The problem at this site was how to grip a short, extended piece of chain, part loop and part strand. Valines, prolines and a phenylalanine offered greasy surface, backbone groups offered hydrogen bonds, and an arginine added positive charge. The target was the flagellar hook-length control protein FliK from Flavobacteriales, possibly just one domain of it, and the binder was a nanobody.

Target sequence: MPVVPSVGFQIRTLPVGYKRVNFNNRSYYAHNGIYFVKVNNYYEVITPEIGTVVYELPEDVEKVTIDGARYYEFNNVLYEKIQVDGTRAYEVIGFVEN

Starting nanobody: QVQLVESGGGSVQAGGSLRLSCAASGYTLSTYVVGWFRQAPGKEREGVAALNAAQDGWYYADSVKGRFTVSLDNAKNTVYLQMNSLKPEDTALYYCAAMTGTGFSQNKASDYDYWGQGTQVTVSA

All structures and binding effects here were computed, and none was measured. Numbering runs sequentially along each chain, without an antibody scheme. Mutations always refer to the nanobody, and each design was built on and compared with the current lead, initially the starting sequence.

## Design 1: N107Y

Asn107 in CDR3 hydrogen-bonded to target Ser6. Incorporating N107Y was predicted to reduce affinity, and the mutation was dropped. No reliable binding geometry emerged; perhaps the bulky ring could not replace a small polar partner.

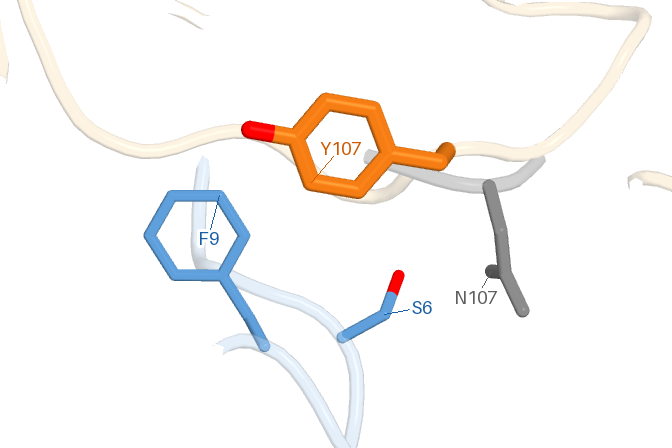
N107Y near target Ser6 and Phe9, with the old side chain gray, the new one orange and target residues blue. Only one of the repeated predictions is pictured each time, with dashes for its possible hydrogen bonds; the text counts only contacts that most of the models share.

## Design 2: W58F+N107A

Trp58 in CDR2 hydrogen-bonded to target Gln10, including backbone to backbone, and lay against Gln10, Ile11, Arg12 and Tyr42. Asn107 bonded to Ser6. With W58F+N107A, binding was expected to decrease, so the lead stayed. The placement was uncertain, and either the smaller ring or the missing amide could have been responsible.

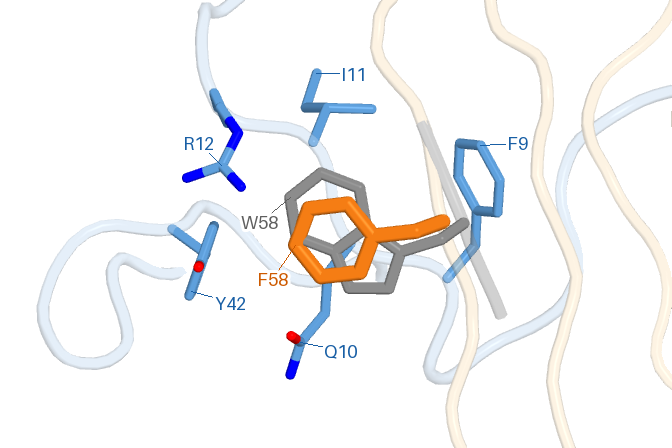
W58F with target Phe9, Gln10, Ile11, Arg12 and Tyr42.

## Design 3: S105D+Q106N

In CDR3, Ser105 grazed target Pro5 and Ser6, while Gln106 rested on Pro5 and hydrogen-bonded to Ser6 and the Val4 backbone. Predicted affinity worsened, and the pair was discarded. The complex was poorly defined. Asparagine may have been too short, or aspartate unwelcome beside an uncharged loop.

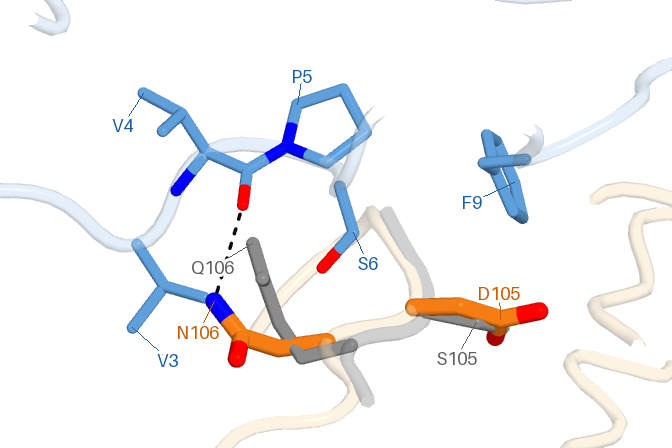
S105D+Q106N along target Val3 to Ser6 and Phe9.

## Design 4: N52Y+Q55I

In CDR2, Asn52 had no stable contact and Gln55 only brushed target Ile11. N52Y+Q55I gave a likely better binder and became the current lead. Tyr52 settled against target Val3 and Phe9, and Ile55 against Phe9. Binder Thr102 also reached target Met1, while Asn107 lost its Ser6 bond. Covering hydrophobic surface probably helped, though neither mutation was tested alone.

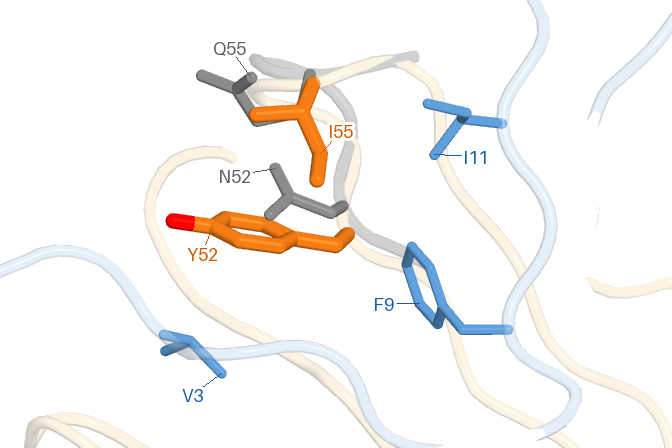
N52Y+Q55I with target Val3, Phe9 and Ile11.

## Design 5: I55E+S105Y

Ile55 lay against target Phe9, and Ser105 skimmed Val4 and Ser6. Introducing I55E+S105Y lowered predicted affinity, leaving the lead unchanged. No dependable structure resulted. A carboxylate would suit Phe9 poorly, but tyrosine might also have crowded the loop.

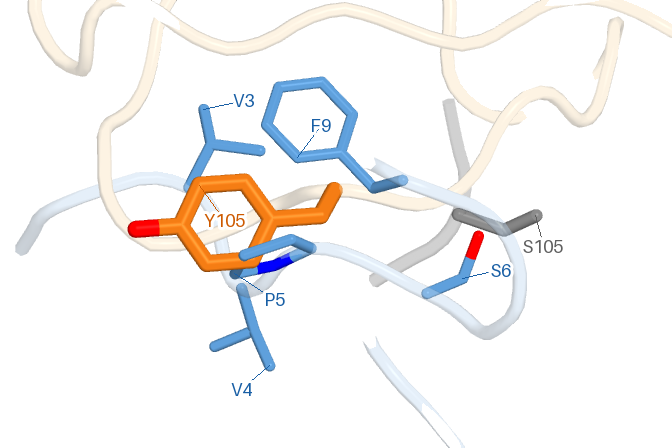
S105Y laid onto the earlier design's pose, near target Val3 to Ser6 and Phe9.

## Design 6: D56G+W58F

Asp56 in CDR2 held target Arg12 through a salt bridge, close packing and a backbone hydrogen bond. Trp58 contacted Gln10 through Arg12, plus Tyr42. Binding was expected to fall sharply, and the design was set aside. Its pose was unresolved, plausibly because charge pairing and ring surface were cut back together.

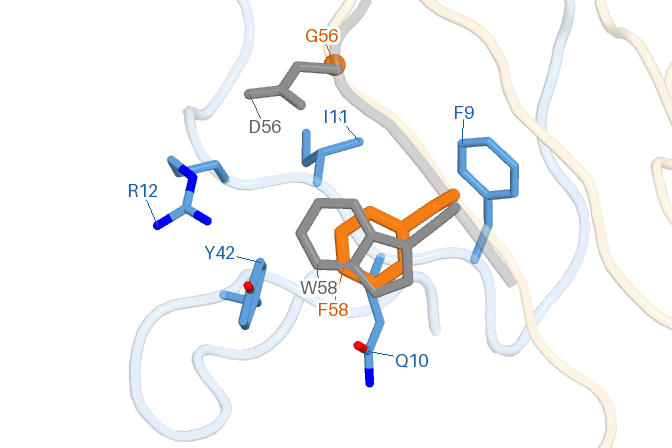
D56G+W58F with target Phe9 to Arg12 and Tyr42.

## Design 7: G103R

Gly103 in CDR3 made only glancing contact with target Val3 and Val4. Predicted affinity improved with G103R, which was carried forward. Arg103 leaned on Val4, which binder Phe104 stopped packing against, and Gln106 gained a bond to the target Val7 backbone. No salt bridge appeared, so arginine's long aliphatic stem may have been the useful part.

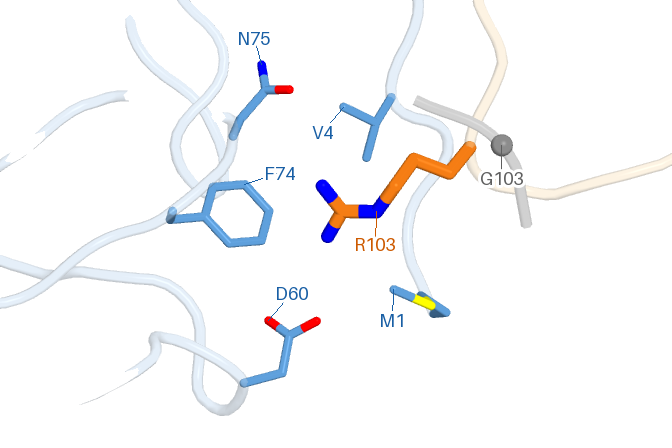
G103R with target Met1, Val4, Asp60, Phe74 and Asn75.

## Design 8: Y52R+F104W

Tyr52 covered target Val3 and Phe9. Phe104 in CDR3 nestled against Val3, Pro5 and Phe9, its backbone bonding to Val4 and Ser6. This was likely a much poorer binder and was not kept. It could not be placed with confidence; added charge, added bulk or both may have upset the hydrophobic cluster.

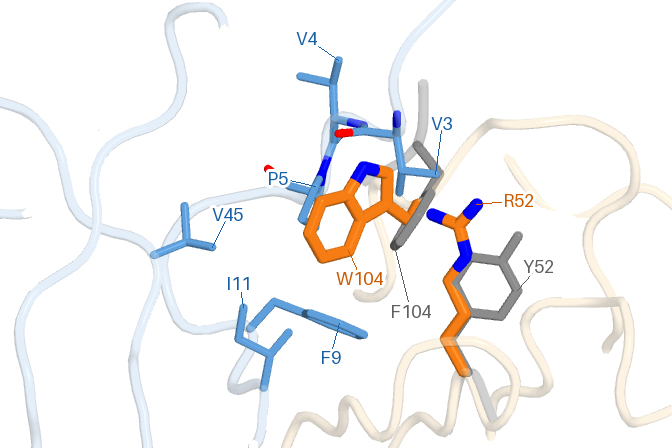
Y52R+F104W laid onto the earlier design's pose, near target Val3, Pro5 and Phe9.

## Design 9: D56E+S105H

Asp56 was paired with target Arg12, and Ser105 now hydrogen-bonded to Ser6. Incorporating D56E+S105H reduced predicted affinity, so the lead held. Glu56 merely grazed Gln10 through Arg12, losing the salt bridge and backbone bond, while His105 touched Ser6 without bonding. Keeping the negative charge was apparently not enough.

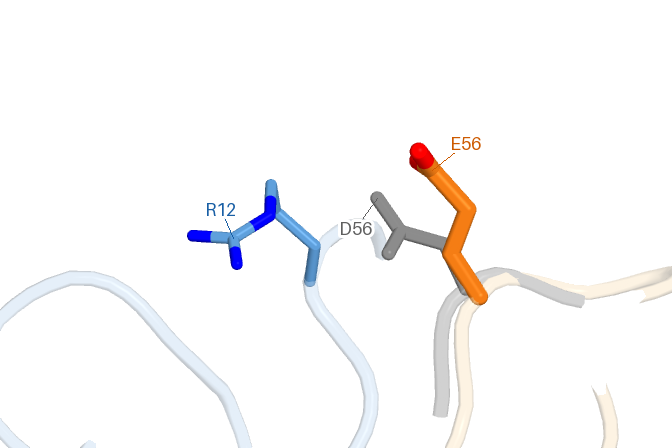
D56E beside target Arg12.

## Design 10: D56L+F104P

Asp56 gripped target Arg12, while Phe104 joined ring packing with backbone bonds to Val4 and Ser6. Binding was expected to drop steeply, and both mutations were abandoned. No credible pose was found. Leucine cannot form a salt bridge, and proline lacks both the aromatic ring and a backbone NH, so either could have hurt.

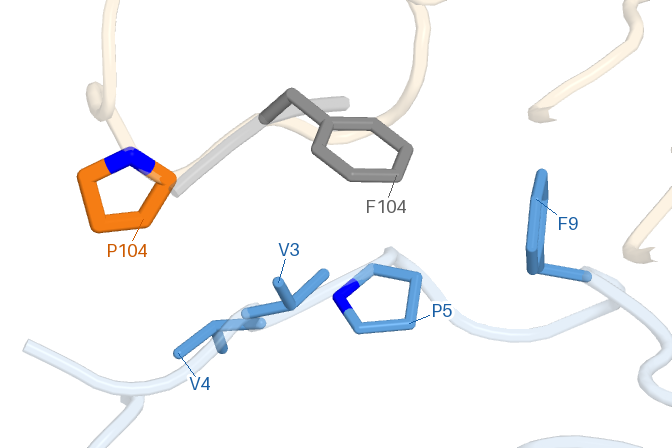
F104P laid onto the earlier design's pose, near target Val3, Val4, Pro5 and Phe9.

## Design 11: V33L+G101K

Neither Val33 in CDR1 nor Gly101 in CDR3 touched the target consistently. Predicted affinity rose, and V33L+G101K joined the current lead. Leu33 just reached target Phe9, and Lys101 made no lasting contact. Binder Thr102 moved from target Met1 to Val3, and binder Tyr59 left Gly8 and Phe9. These contacts did not clearly explain the gain.

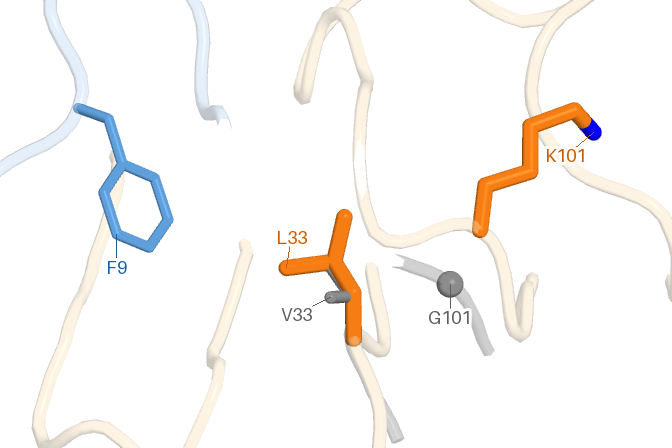
V33L+G101K with target Phe9.

## Design 12: I55T+S105G

Ile55 by now covered target Val3 as well as Phe9, and Ser105 lightly touched Ser6. The result was likely a far weaker binder, and the lead remained. The geometry was unreliable. Threonine may have supplied too little hydrophobic surface, or glycine may have loosened CDR3.

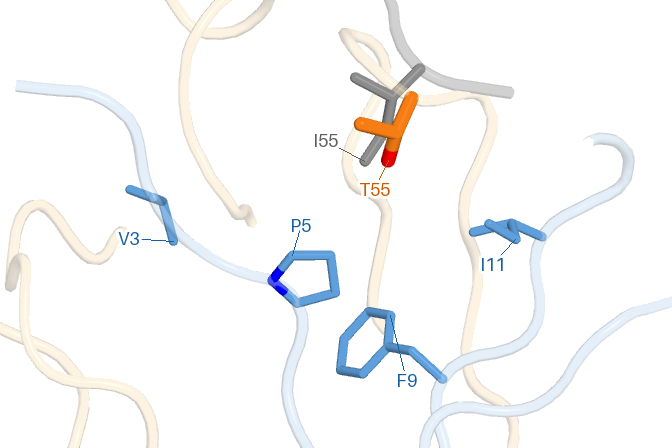
I55T with target Val3, Pro5, Phe9 and Ile11.

## Design 13: D56S+G57M

Asp56 held target Arg12, and neighbouring Gly57 skirted Phe9, Gln10 and Ile11. Adding D56S+G57M was predicted to cut affinity severely, so it went no further. No well-defined complex emerged. Besides the missing charge, methionine may have crowded the target strand.

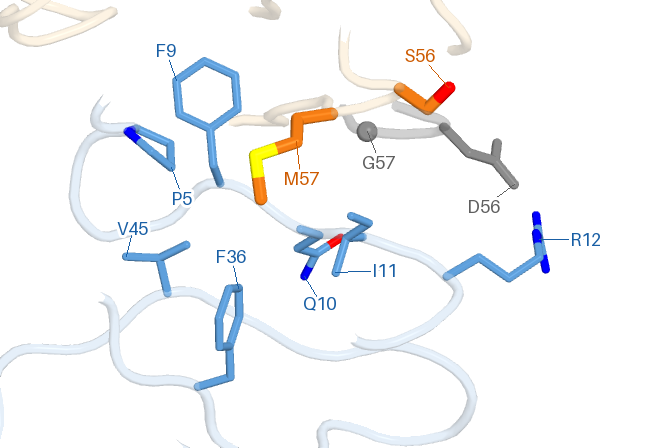
D56S+G57M near target Phe9 to Arg12, Phe36 and Val45.

## Design 14: D56S

Here only Asp56, the partner of target Arg12, was changed. Binding was expected to decrease, and aspartate was retained. Ser56 kept the backbone bond but lost the salt bridge and packing. New contacts, binder Leu33 against target Phe9 and binder Thr102 bonding to the Pro2 backbone, evidently did not compensate. The larger loss in design 13 suggested that G57M carried its own cost.

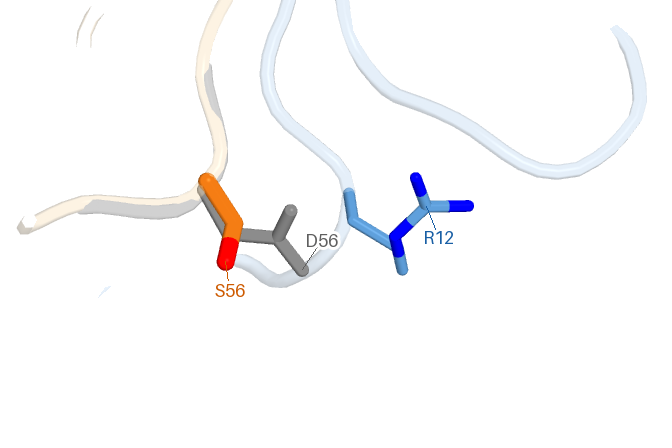
D56S beside target Arg12.

## Design 15: T102P+Q106A

Thr102 rested on target Val3 and bonded backbone to backbone with Val4. Gln106 lay against Ser6 and Phe9, hydrogen-bonding to Ser6 and Val7. Predicted affinity worsened, and the lead was kept. Pro102 preserved the Val4 bond but lost Val3, and Ala106 retained only Phe9. A new bond from binder Arg103 to target Asn75 apparently could not offset those losses.

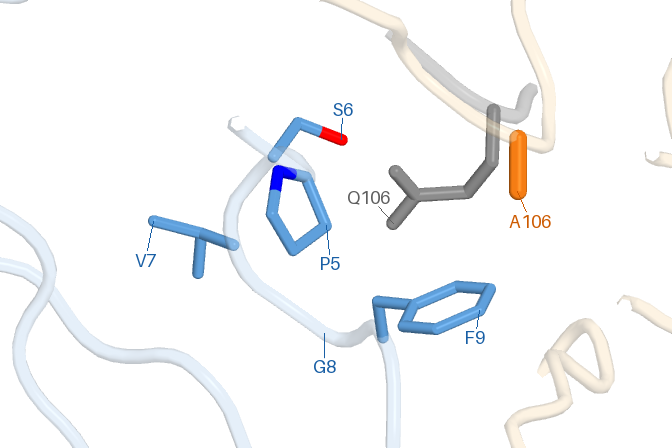
Q106A with target Pro5 through Phe9.

## Design 16: L33I+Y52F

Leu33 brushed target Phe9, and Tyr52 covered Val3 and Phe9. L33I+Y52F was likely a poorer binder and was not adopted. Phe52 kept both partners, but Ile33 had no persistent contact. Binder Thr102 lost target Val3, while binder Tyr59 regained Gly8. Subtle repacking may have been responsible, but the contacts did not single out either mutation.

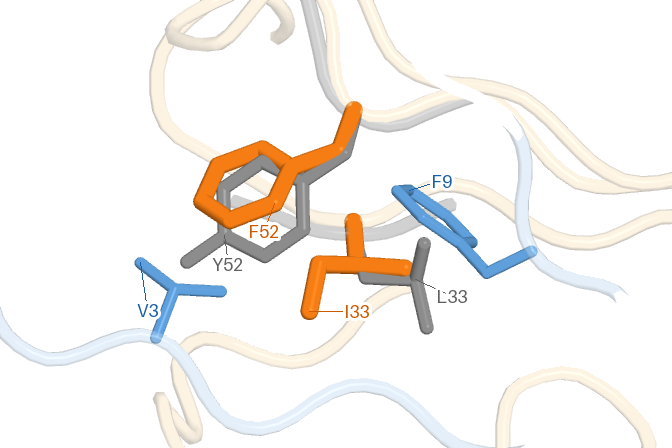
L33I+Y52F with target Val3 and Phe9.

## Design 17: Y52F+F104L

Tyr52 and Phe104 both touched target Val3 and Phe9; Phe104 also met Pro5 and paired with the Val4 and Ser6 backbone. Incorporating Y52F+F104L greatly reduced predicted affinity, and it was rejected. Phe52 kept only Phe9. Leu104 touched Val3 and Val4 and still bonded to Ser6, but lost Pro5, Phe9 and the Val4 bond. Binder Thr102 and Arg103 also released Val4, while Ile55 reached target Met1. The milder loss in design 16 pointed toward F104L, without isolating it.

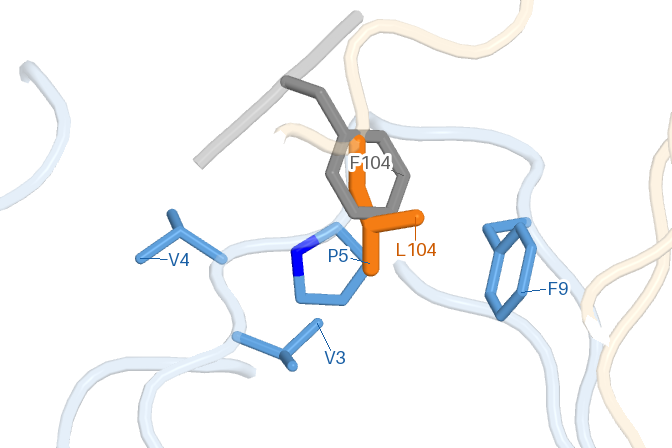
F104L with target Val3, Val4, Pro5 and Phe9.

## What this target wants

The best overall was design 11, carrying V33L+N52Y+Q55I+G101K+G103R. It was predicted to bind far better than the start, with a confidently modelled interface.

Final nanobody: QVQLVESGGGSVQAGGSLRLSCAASGYTLSTYLVGWFRQAPGKEREGVAALYAAIDGWYYADSVKGRFTVSLDNAKNTVYLQMNSLKPEDTALYYCAAMTKTRFSQNKASDYDYWGQGTQVTVSA

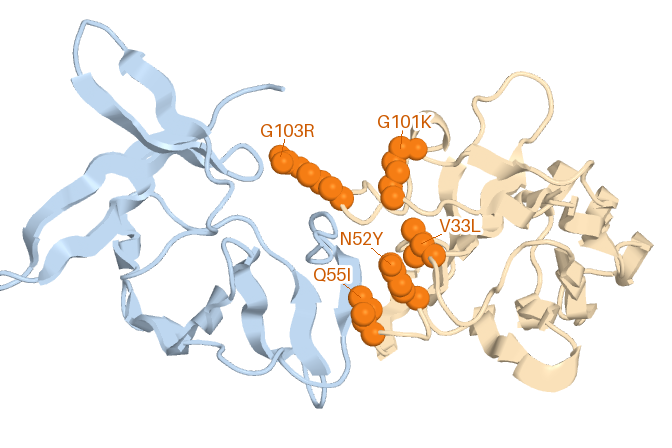
The final complex, with the target pale blue, the binder pale orange and side chains differing from the start as orange spheres.

The predictions favored hydrophobic cover over target Val3 and Phe9, supplied by binder Tyr52, Ile55 and Phe104, whose ring also met Pro5. They favored backbone pairing along the same stretch: binder Thr102 and Phe104 with target Val4 and Ser6, and binder Trp58 with target Gln10. Target Arg12 was best served by the short carboxylate of Asp56, with the Trp58 ring alongside. In CDR3, a long side chain at 103 suited target Val4, and the Gln106 amide suited Ser6 and Val7. Leu33 and Lys101 helped as a pair, for unclear reasons.

The changes to avoid, on these predictions, were replacing Asp56, even with glutamate, putting charged or small polar groups into the hydrophobic cluster, swapping the rings at 52, 58 or 104, shortening Gln106, and adding bulk at 57. Most were tested only in pairs, so those warnings are less certain than the preference for aspartate over serine at 56.